# Side-chain replacements in a nanobody against a Bacillaceae phycobilisome protein

The nanobody covered a mostly helical surface of its target, a phycobilisome protein from Bacillaceae. This surface combined a hydrophobic pocket, a helix bearing charged side chains, and a helix end that ran into a short loop. Every structure described here, and every gain, loss or lack of change, was estimated by computation rather than measured.

Target sequence: MKLSHPIENVLDEVVEEIYKAYPSLQEDYGETGKIKCREDNQHHLDHLLTAYQVGQTKVFLDYSLWLNNVLTTRGMKGEHLRFNFEKLYDAIQDKLPIEQQVFYQQCLKKAIYELELS

Starting nanobody: QVQLVESGGGSAQPGGSLRLSCAVSGSILHILSMGWFRQAPGKQRELVARIYRSDGSTNYADSVKGRFTISRDNGWNTVYLQSNSLKPEDSAVYYCNVVKNEGGLTGLEDYWGQGTQVTVSS

The two are predicted to dock like this:
């Protein structure tokens, strides 16, 4: 176990919380679904890091709106990405350096708000 | 875990018709949409038509509106493309596409068939 890898801990929790909130996911998708869910959230975290390094929450917002359009155009319900971001917001809590946590949660909150309006 | 087999391609005269079929085998659970794409020599693959499982709505490329119709059977095991008033510009390899949720809330996967050739003589 790698207790000094906070990103891995965030990923572990976000996947767990999503599957806890939607128990049918385990039945429908099993471990393959968890791997996919983890990969998707790694992509979200990579874009949060980019936004943080640039110091601009807009970088993450633009990514989020673009991704939601890609997903919904292909048939995903619009609420699914927003719910994922809500769980990611919670999973970040107390796992990252405080400056990074505050910035990531700010990005996620703005994205969640805009996805709700869409 | 989804396999797609296209059929119904071939040669047609200008103004003719072809009906493409795509048999979907494997689990149809969590299919979000089905569609047809096409790729002509020297061009990028483009969307032709898509049908959404949630509400049955459809989306068509402007170049085929009024000439092509996408449909499916009640069980979502087959998707069709009725291609009328065919033009030489419609010549392409046509690919069946299925979009399926494979896990999580945003875990989309595209599945593709091997393609079927449509050739409209000039």
């Amino acid at each position: 176990m790698k207790l000094s890898h906070p990103i891995e801990n965030v990923l572990d929790e976000v996947v767990e919380e999503i599957y806890k909130a939607y128990p049918s996911l385990q039945e429908d998708y099993g471990e393959t679904g968890k791997i996919k869910c983890r990969e998707d959230n790694q992509h979200h975290l990579d874009h949060l890091l980019t936004a943080y390094q640039v110091g601009q929450t807009k970088v993450f917002l633009d990514y989020s709106l673009w991704l939601n359009n890609v997903l919904t155009t292909r048939g995903m319900k619009g609420e699914h990405l927003r719910f994922n971001f809500e769980k990611l917001y919670d999973a970040i809590q107390d796992k990252l350096p405080i400056e990074q946590q505050v910035f990531y949660q700010q990005c996620l909150k703005k994205a969640i708000y805009e996805l709700e309006l869409s | 875990q989804v396999q797609l087999v296209e059929s119904g391609g071939g040669s047609a005269q200008p103004g003719g018709s072809l009906r493409l079929s795509c048999a979907v085998s494997g689990s149809i659970l969590h299919i979000l949409s089905m569609g047809w794409f096409r790729q002509a020599p020297g061009k990028q693959r483009e969307l032709v038509a898509r049908i959404y499982r949630s509400d049955g709505s459809t989306n068509y490329a402007d170049s085929v509106k009024g000439r092509f119709t996408i449909s499916r059977d009640n069980g979502w095991n087959t998707v069709y493309l009725q291609s009328n008033s065919l033009k030489p510009e419609d010549s392409a390899v046509y690919y069946c596409n299925v979009v399926k949720n494979e896990g999580g809330l945003t875990g989309l996967e595209d599945y593709w068939g091997q393609g079927t050739q449509v050739t409209v003589s000039s």

Numbering is sequential along each chain and follows no antibody scheme. At the start, the binder's CDR3 placed L105 in the pocket formed by target I18, Y22, H80 and F83, and made salt bridges to target K36 and R74. CDR1 met target D28 and Y29, and together with CDR2 covered the target stretch from T73 to M76. Each variant was made from the working design, meaning the best so far, and compared with it. All replacements were in the binder.

Variant 1. L105T with D110Q scored below the starting design. Threonine kept contact with target H80 and hydrogen-bonded to N84, but no longer reached I18, Y22 or F83. Glutamine gave up the salt bridge to target R74. Either the emptier pocket or the lost charge pair could have been responsible.

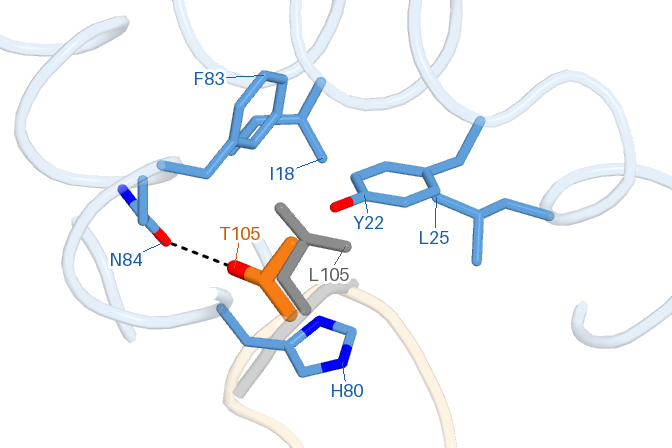
L105T beside target I18, Y22, H80, F83 and N84, with the old side chain gray, the new one orange and target residues blue. In every panel, a dashed line is a polar contact in that particular model; the discussion ignores those that don't recur across predictions.

Variant 2. S33Y with E109Q was strongly disfavored by the calculation. Serine had hydrogen-bonded to the backbone of target R74, and glutamate had paired with target K36. The variant could not be placed reliably, so its new contacts were unknown.

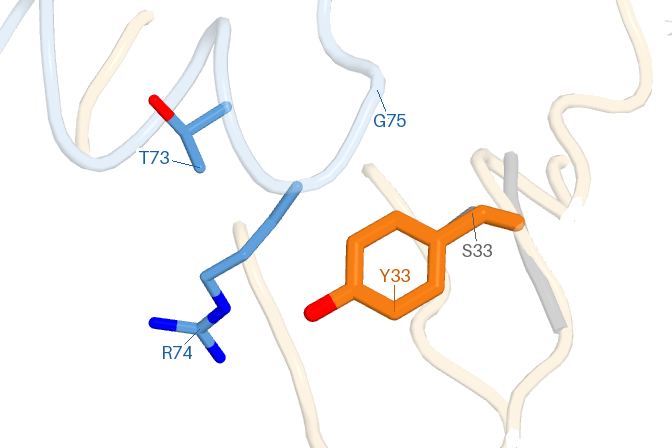
S33Y near target T73, R74 and G75, with the variant laid onto the earlier design's pose.

Variant 3. With L32N and G103L, predicted binding was much weaker. L32 had rested against target G75 and M76, while G103 had grazed target Y29, G33 and K36. No trustworthy pose emerged, leaving lost hydrophobic contact and crowding as conjectures.

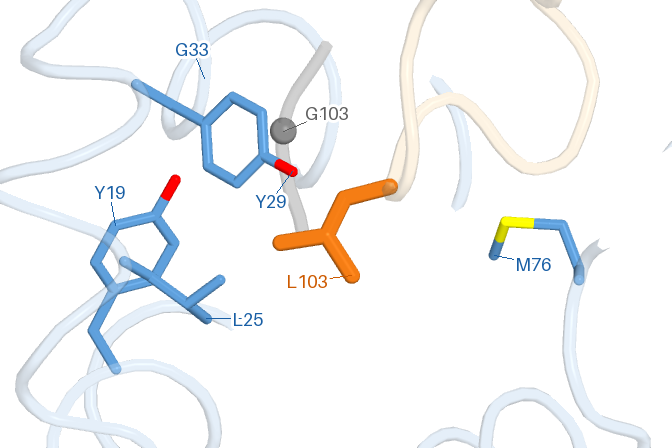
G103L among target Y19, L25, Y29, G33 and M76.

Variant 4. S33A with G103K was far inferior by the score. Alanine lacked the hydroxyl that had bonded to the backbone of target R74. Lysine lay against target K36, bringing like charges together, and binder N101 lost its packing against target Y29. Any of these might have contributed.

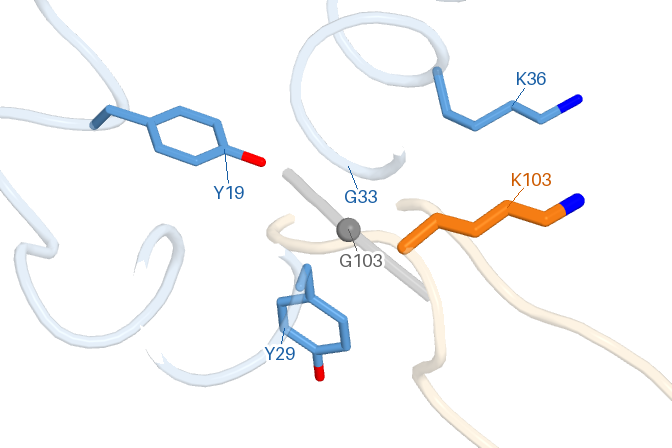
G103K near target Y19, Y29, G33 and K36.

Variant 5. L29P with N101I was computed to be favorable and became the working design. L29 had made no steady contact, whereas proline lay against target D28 and Y29, with a backbone hydrogen bond to Y29. Isoleucine kept position 101's backbone bond to target Y29 and shifted its packing to M76, a suitable nonpolar partner. Elsewhere, binder E102 met target K36, the G103 backbone bonded to target Y19, and T106 switched its hydrogen bond from target D40 to H44. Neither replacement could be credited alone.

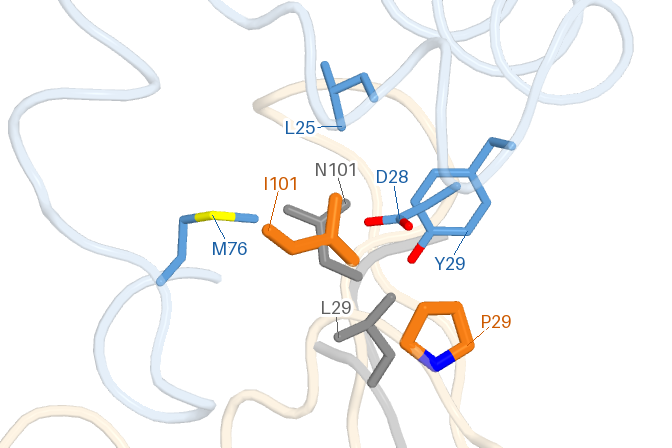
N101I and L29P with target L25, D28, Y29 and M76.

Variant 6. R50E with G103A scored far below the working design. R50 had been close to the like-charged target R74, and the G103 backbone had bonded to target Y19. Glutamate offered a complementary charge in principle, but the complex was too uncertain for contacts to explain the result.

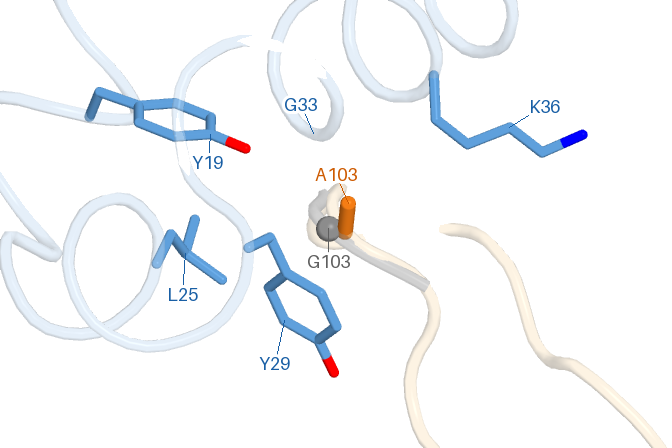
G103A among target Y19, L25, Y29, G33 and K36.

Variant 7. S33E and I101V made predicted binding much weaker. Glutamate exchanged serine's bond to the target R74 backbone for a salt bridge with that residue. Valine touched target Y29 and M76 but lost the backbone bond to Y29, and binder P29 lost its target contacts. The new charge pair apparently could not offset these losses.

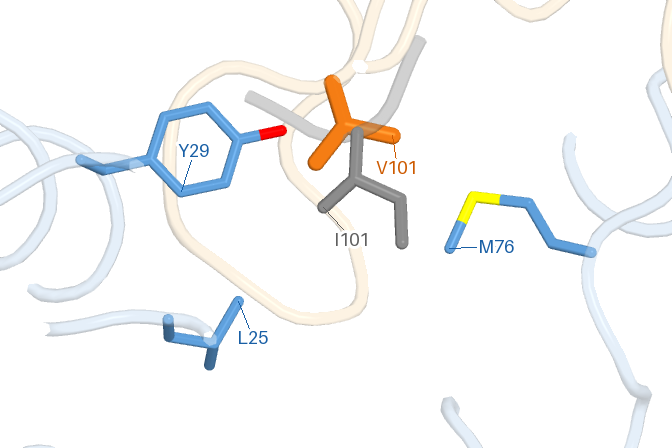
I101V beside target L25, Y29 and M76.

Variant 8. K100S with T106S was superior by the score, and both were carried forward. Position 100 only brushed target Y29 before and after. S106 gave up threonine's packing, including that against target L71 and L81, but kept the hydrogen bond to H44 and added one to N84. Removing the methyl may have let the hydroxyl settle better, although K100S could also have contributed.

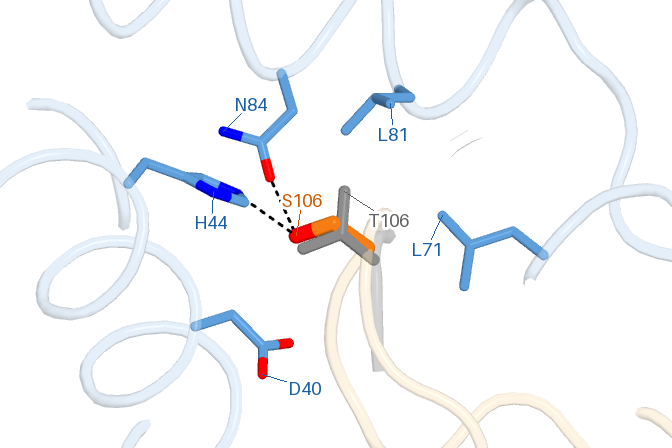
T106S among target D40, H44, L71, L81 and N84.

Variant 9. V99N with G107Y was computed to be highly unfavorable. Asparagine made fuller contact with target R74 than valine had. Tyrosine leaned against target D40, but glycine's backbone hydrogen bond to that residue disappeared. A bulky ring may have kept the main chain from approaching the carboxylate.

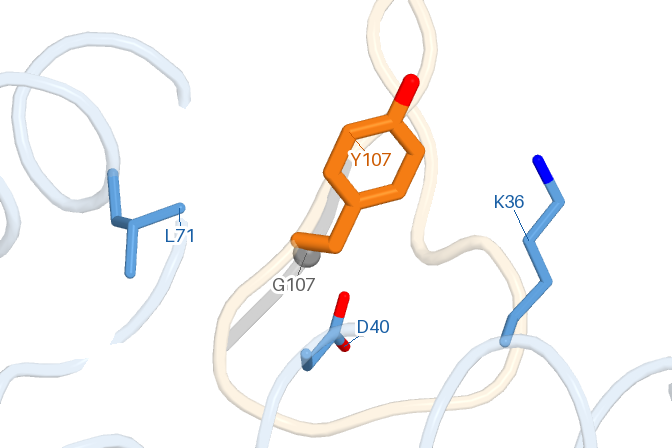
G107Y near target K36, D40 and L71.

Variant 10. S54Y with L105F scored far below the working design. The pose shifted, and phenylalanine lay against target D40, H43, H44, L67 and L71, outside the pocket that leucine had filled. Tyrosine reached target K77, where serine had made no steady contact, but binder P29 lost target D28 and Y29. The rearrangement probably cost more than the new contacts supplied.

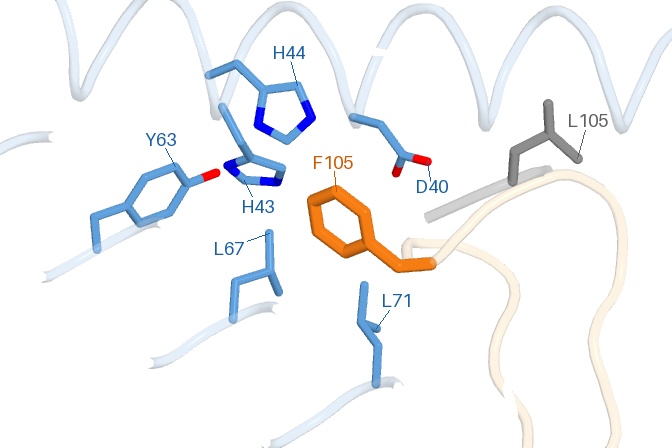
L105F near target D40, H43, H44, L67 and L71, with the old binder laid onto the new pose.

Variant 11. Y52I with L105F left predicted binding about the same, and the pair was not kept. Here phenylalanine retained leucine's pocket partners, target I18, Y22, H80 and F83. Isoleucine stayed against target R74 and G75 but lost tyrosine's bond to the T73 backbone, while binder R50 moved against target R74. The pocket evidently could accommodate a ring.

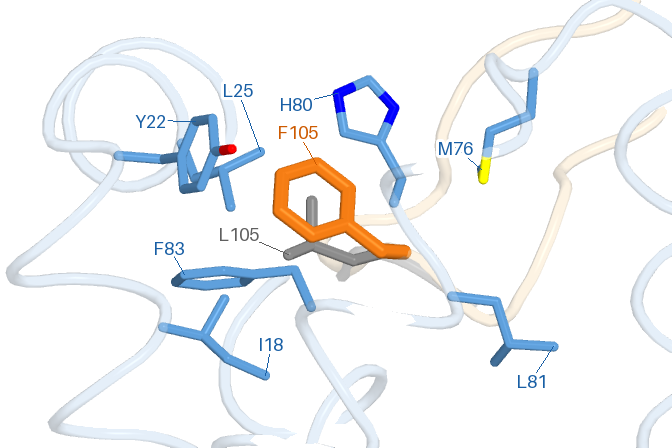
L105F among target I18, Y22, L25, H80 and F83.

Variant 12. Y52F with L105R was heavily disfavored by the calculation. F52 lost the bond to target T73, although that loss had been tolerated in variant 11. Arginine bonded to target H80 but abandoned I18 and F83, and binder P29 lost its bond to target Y29. A charge in the largely nonpolar pocket was the likelier cause.

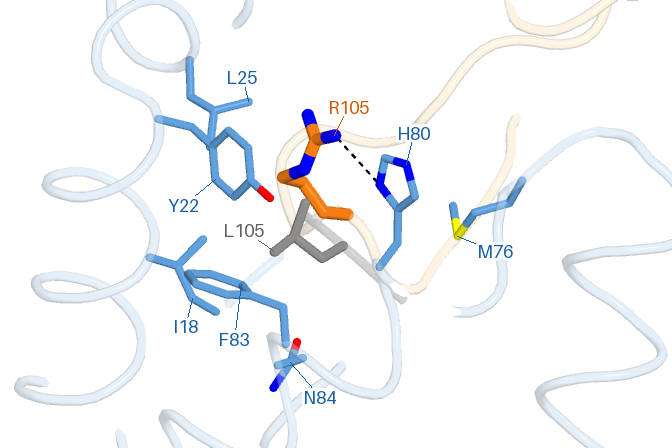
L105R among target I18, Y22, L25, H80 and F83.

Variant 13. For S33G with I101F, predicted binding was far weaker. S33 had bonded to the target R74 backbone, and the I101 backbone to target Y29. Glycine removed a hydroxyl and phenylalanine added bulk, but without a dependable pose the cause remained open.

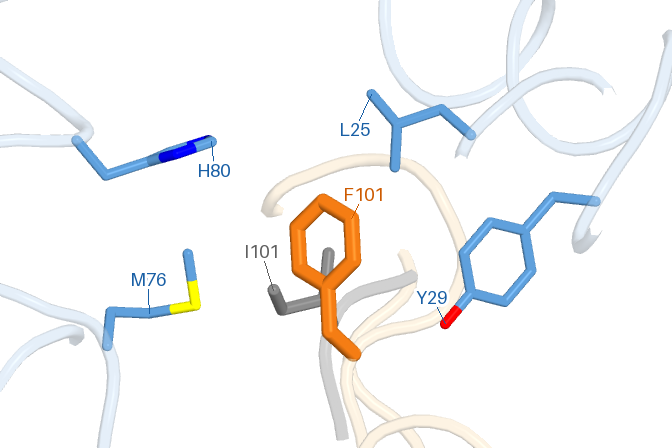
I101F near target L25, Y29, M76 and H80.

Variant 14. Y52I, S54Y, L105F and G107S together scored above the working design, and all were kept. Phenylalanine held leucine's pocket contacts and added target L25. S107 bonded to target D40 through its side chain, where glycine had used its backbone. I52 retained only target G75, while Y54 newly covered G75 and K77. Since S54Y and L105F had also been paired in variant 10, their effect appeared to depend on Y52I, G107S or both.

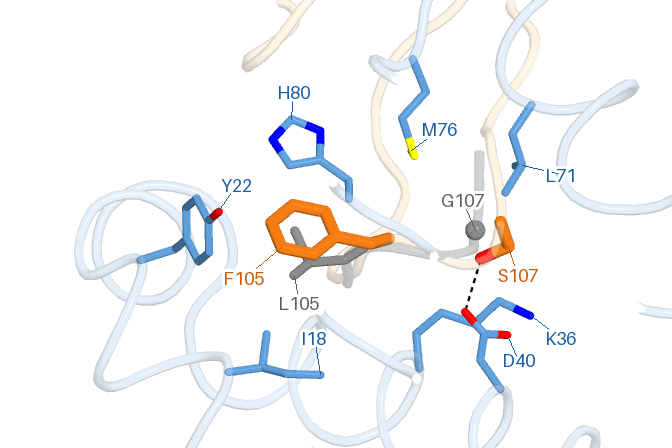
L105F and G107S with target I18, Y22, K36, D40 and H80.

Variant 15. Y54G with S106T was inferior by the score. Glycine gave up the ring's contacts with target G75 and K77. Threonine added packing against target L67, L71 and L81 and a bond to D40, but lost the bond to N84, while binder F105 parted from target F83. Extra bulk at 106 may have disturbed its neighbor.

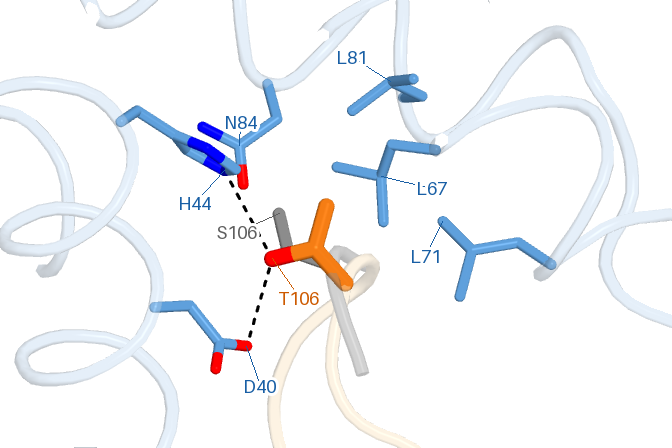
S106T among target D40, H44, L67, L71, L81 and N84.

Variant 16. Y54Q with S106Q was computed to be very unfavorable. Q54 kept target K77 but not G75. Q106 reached target L67, L71 and L81 and lost serine's bond to N84. Binder F105 again left target F83, and I101 lost its packing against target Y29, consistent with a larger residue displacing the loop.

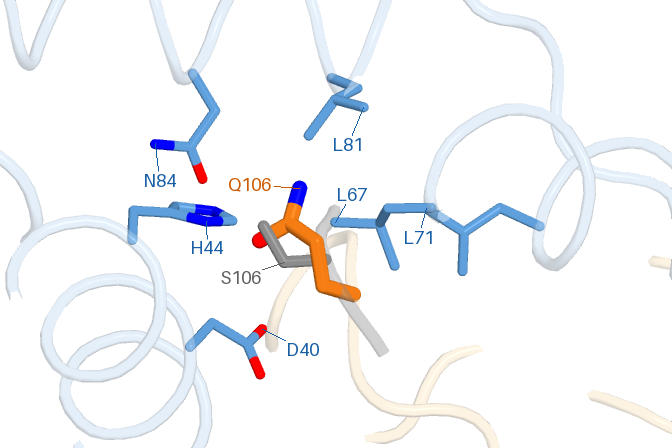
S106Q among target D40, H44, L67, L71, L81 and N84.

Variant 17. R50S and F105M gave much weaker predicted binding. Serine lost arginine's bond to the target T73 backbone and its contact with R74, which may have been useful despite the like charges. Methionine stayed in the pocket and touched target N84, but missed L25 and F83, which the broader ring had reached.

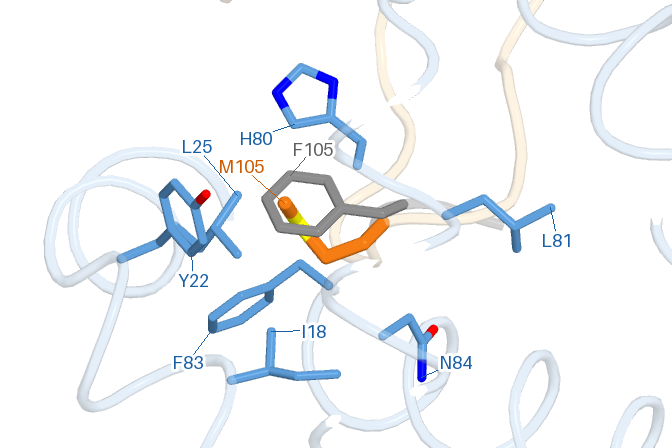
F105M among target I18, Y22, L25, H80, F83 and N84.

Variant 18. The combination of L32F, I101V, G104Y and S106D scored far below the working design. The binder took a different pose. F32 moved toward target L71 and R74, V101 left target Y29 and M76 for K36, and Y104 met target D40 and H43. D106 lay against target W66, without serine's bonds to H44 and N84. So broad a change could not be traced to one replacement.

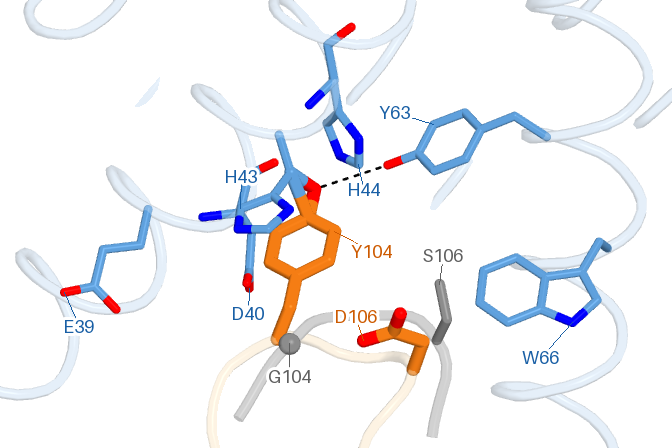
S106D and G104Y near target D40, H43, H44 and W66, with the old binder laid onto the new pose.

Variant 19. S33D, Y54R, I101T and F105L were strongly disfavored by the calculation. Aspartate traded serine's bond to the target R74 backbone for a salt bridge, as glutamate had. Arginine bonded to the target G75 backbone but lost tyrosine's packing. Threonine swapped packing against target Y29 for another hydrogen bond, and leucine fell short of target L25. The added polar contacts seemed a poor substitute for close fit.

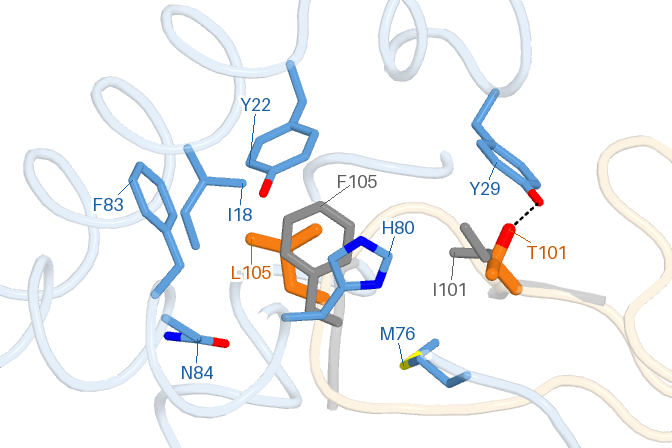
F105L and I101T with target I18, Y22, Y29, M76, H80 and F83.

Variant 14 was the best design overall, carrying L29P, Y52I, S54Y, K100S, N101I, L105F, T106S and G107S. It scored far above the starting nanobody, and its interface was predicted with confidence.

Final nanobody: QVQLVESGGGSAQPGGSLRLSCAVSGSIPHILSMGWFRQAPGKQRELVARIIRYDGSTNYADSVKGRFTISRDNGWNTVYLQSNSLKPEDSAVYYCNVVSIEGGFSSLEDYWGQGTQVTVSS

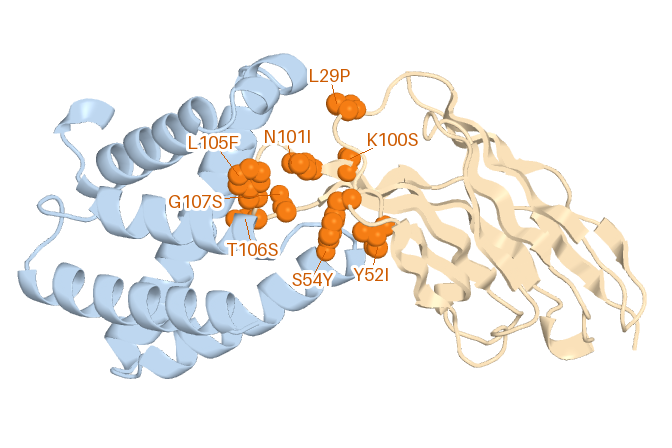
The whole final complex, with the target pale blue, the binder pale orange and side chains that differ from the start as orange spheres.

The predictions favored a binder whose CDR3 combined hydrophobic packing with small hydrogen-bonding residues, although replacements always came in groups and each preference was an inference. Position 105 suited phenylalanine or leucine in the pocket of target I18, Y22, H80 and F83, with the ring's value depending on the rest of the design. Serine at 106 served target H44 and N84, and serine or glycine at 107 served D40. The favored designs also held target Y29 with binder P29 and I101, and surrounded target R74 with binder S33, R50, L108 and the acidic D110. Nonpolar or aromatic residues at binder 32, 52 and 54 covered the target loop from G75 to K77.

The calculation disfavored every variant that replaced binder S33 or G103, as well as those that removed R50, put threonine or arginine at 105, enlarged S106, introduced tyrosine at 104 or 107, or exchanged I101. New salt bridges or extra packing generally brought no predicted gain when the binder loosened its hold on target Y29 or the hydrophobic pocket.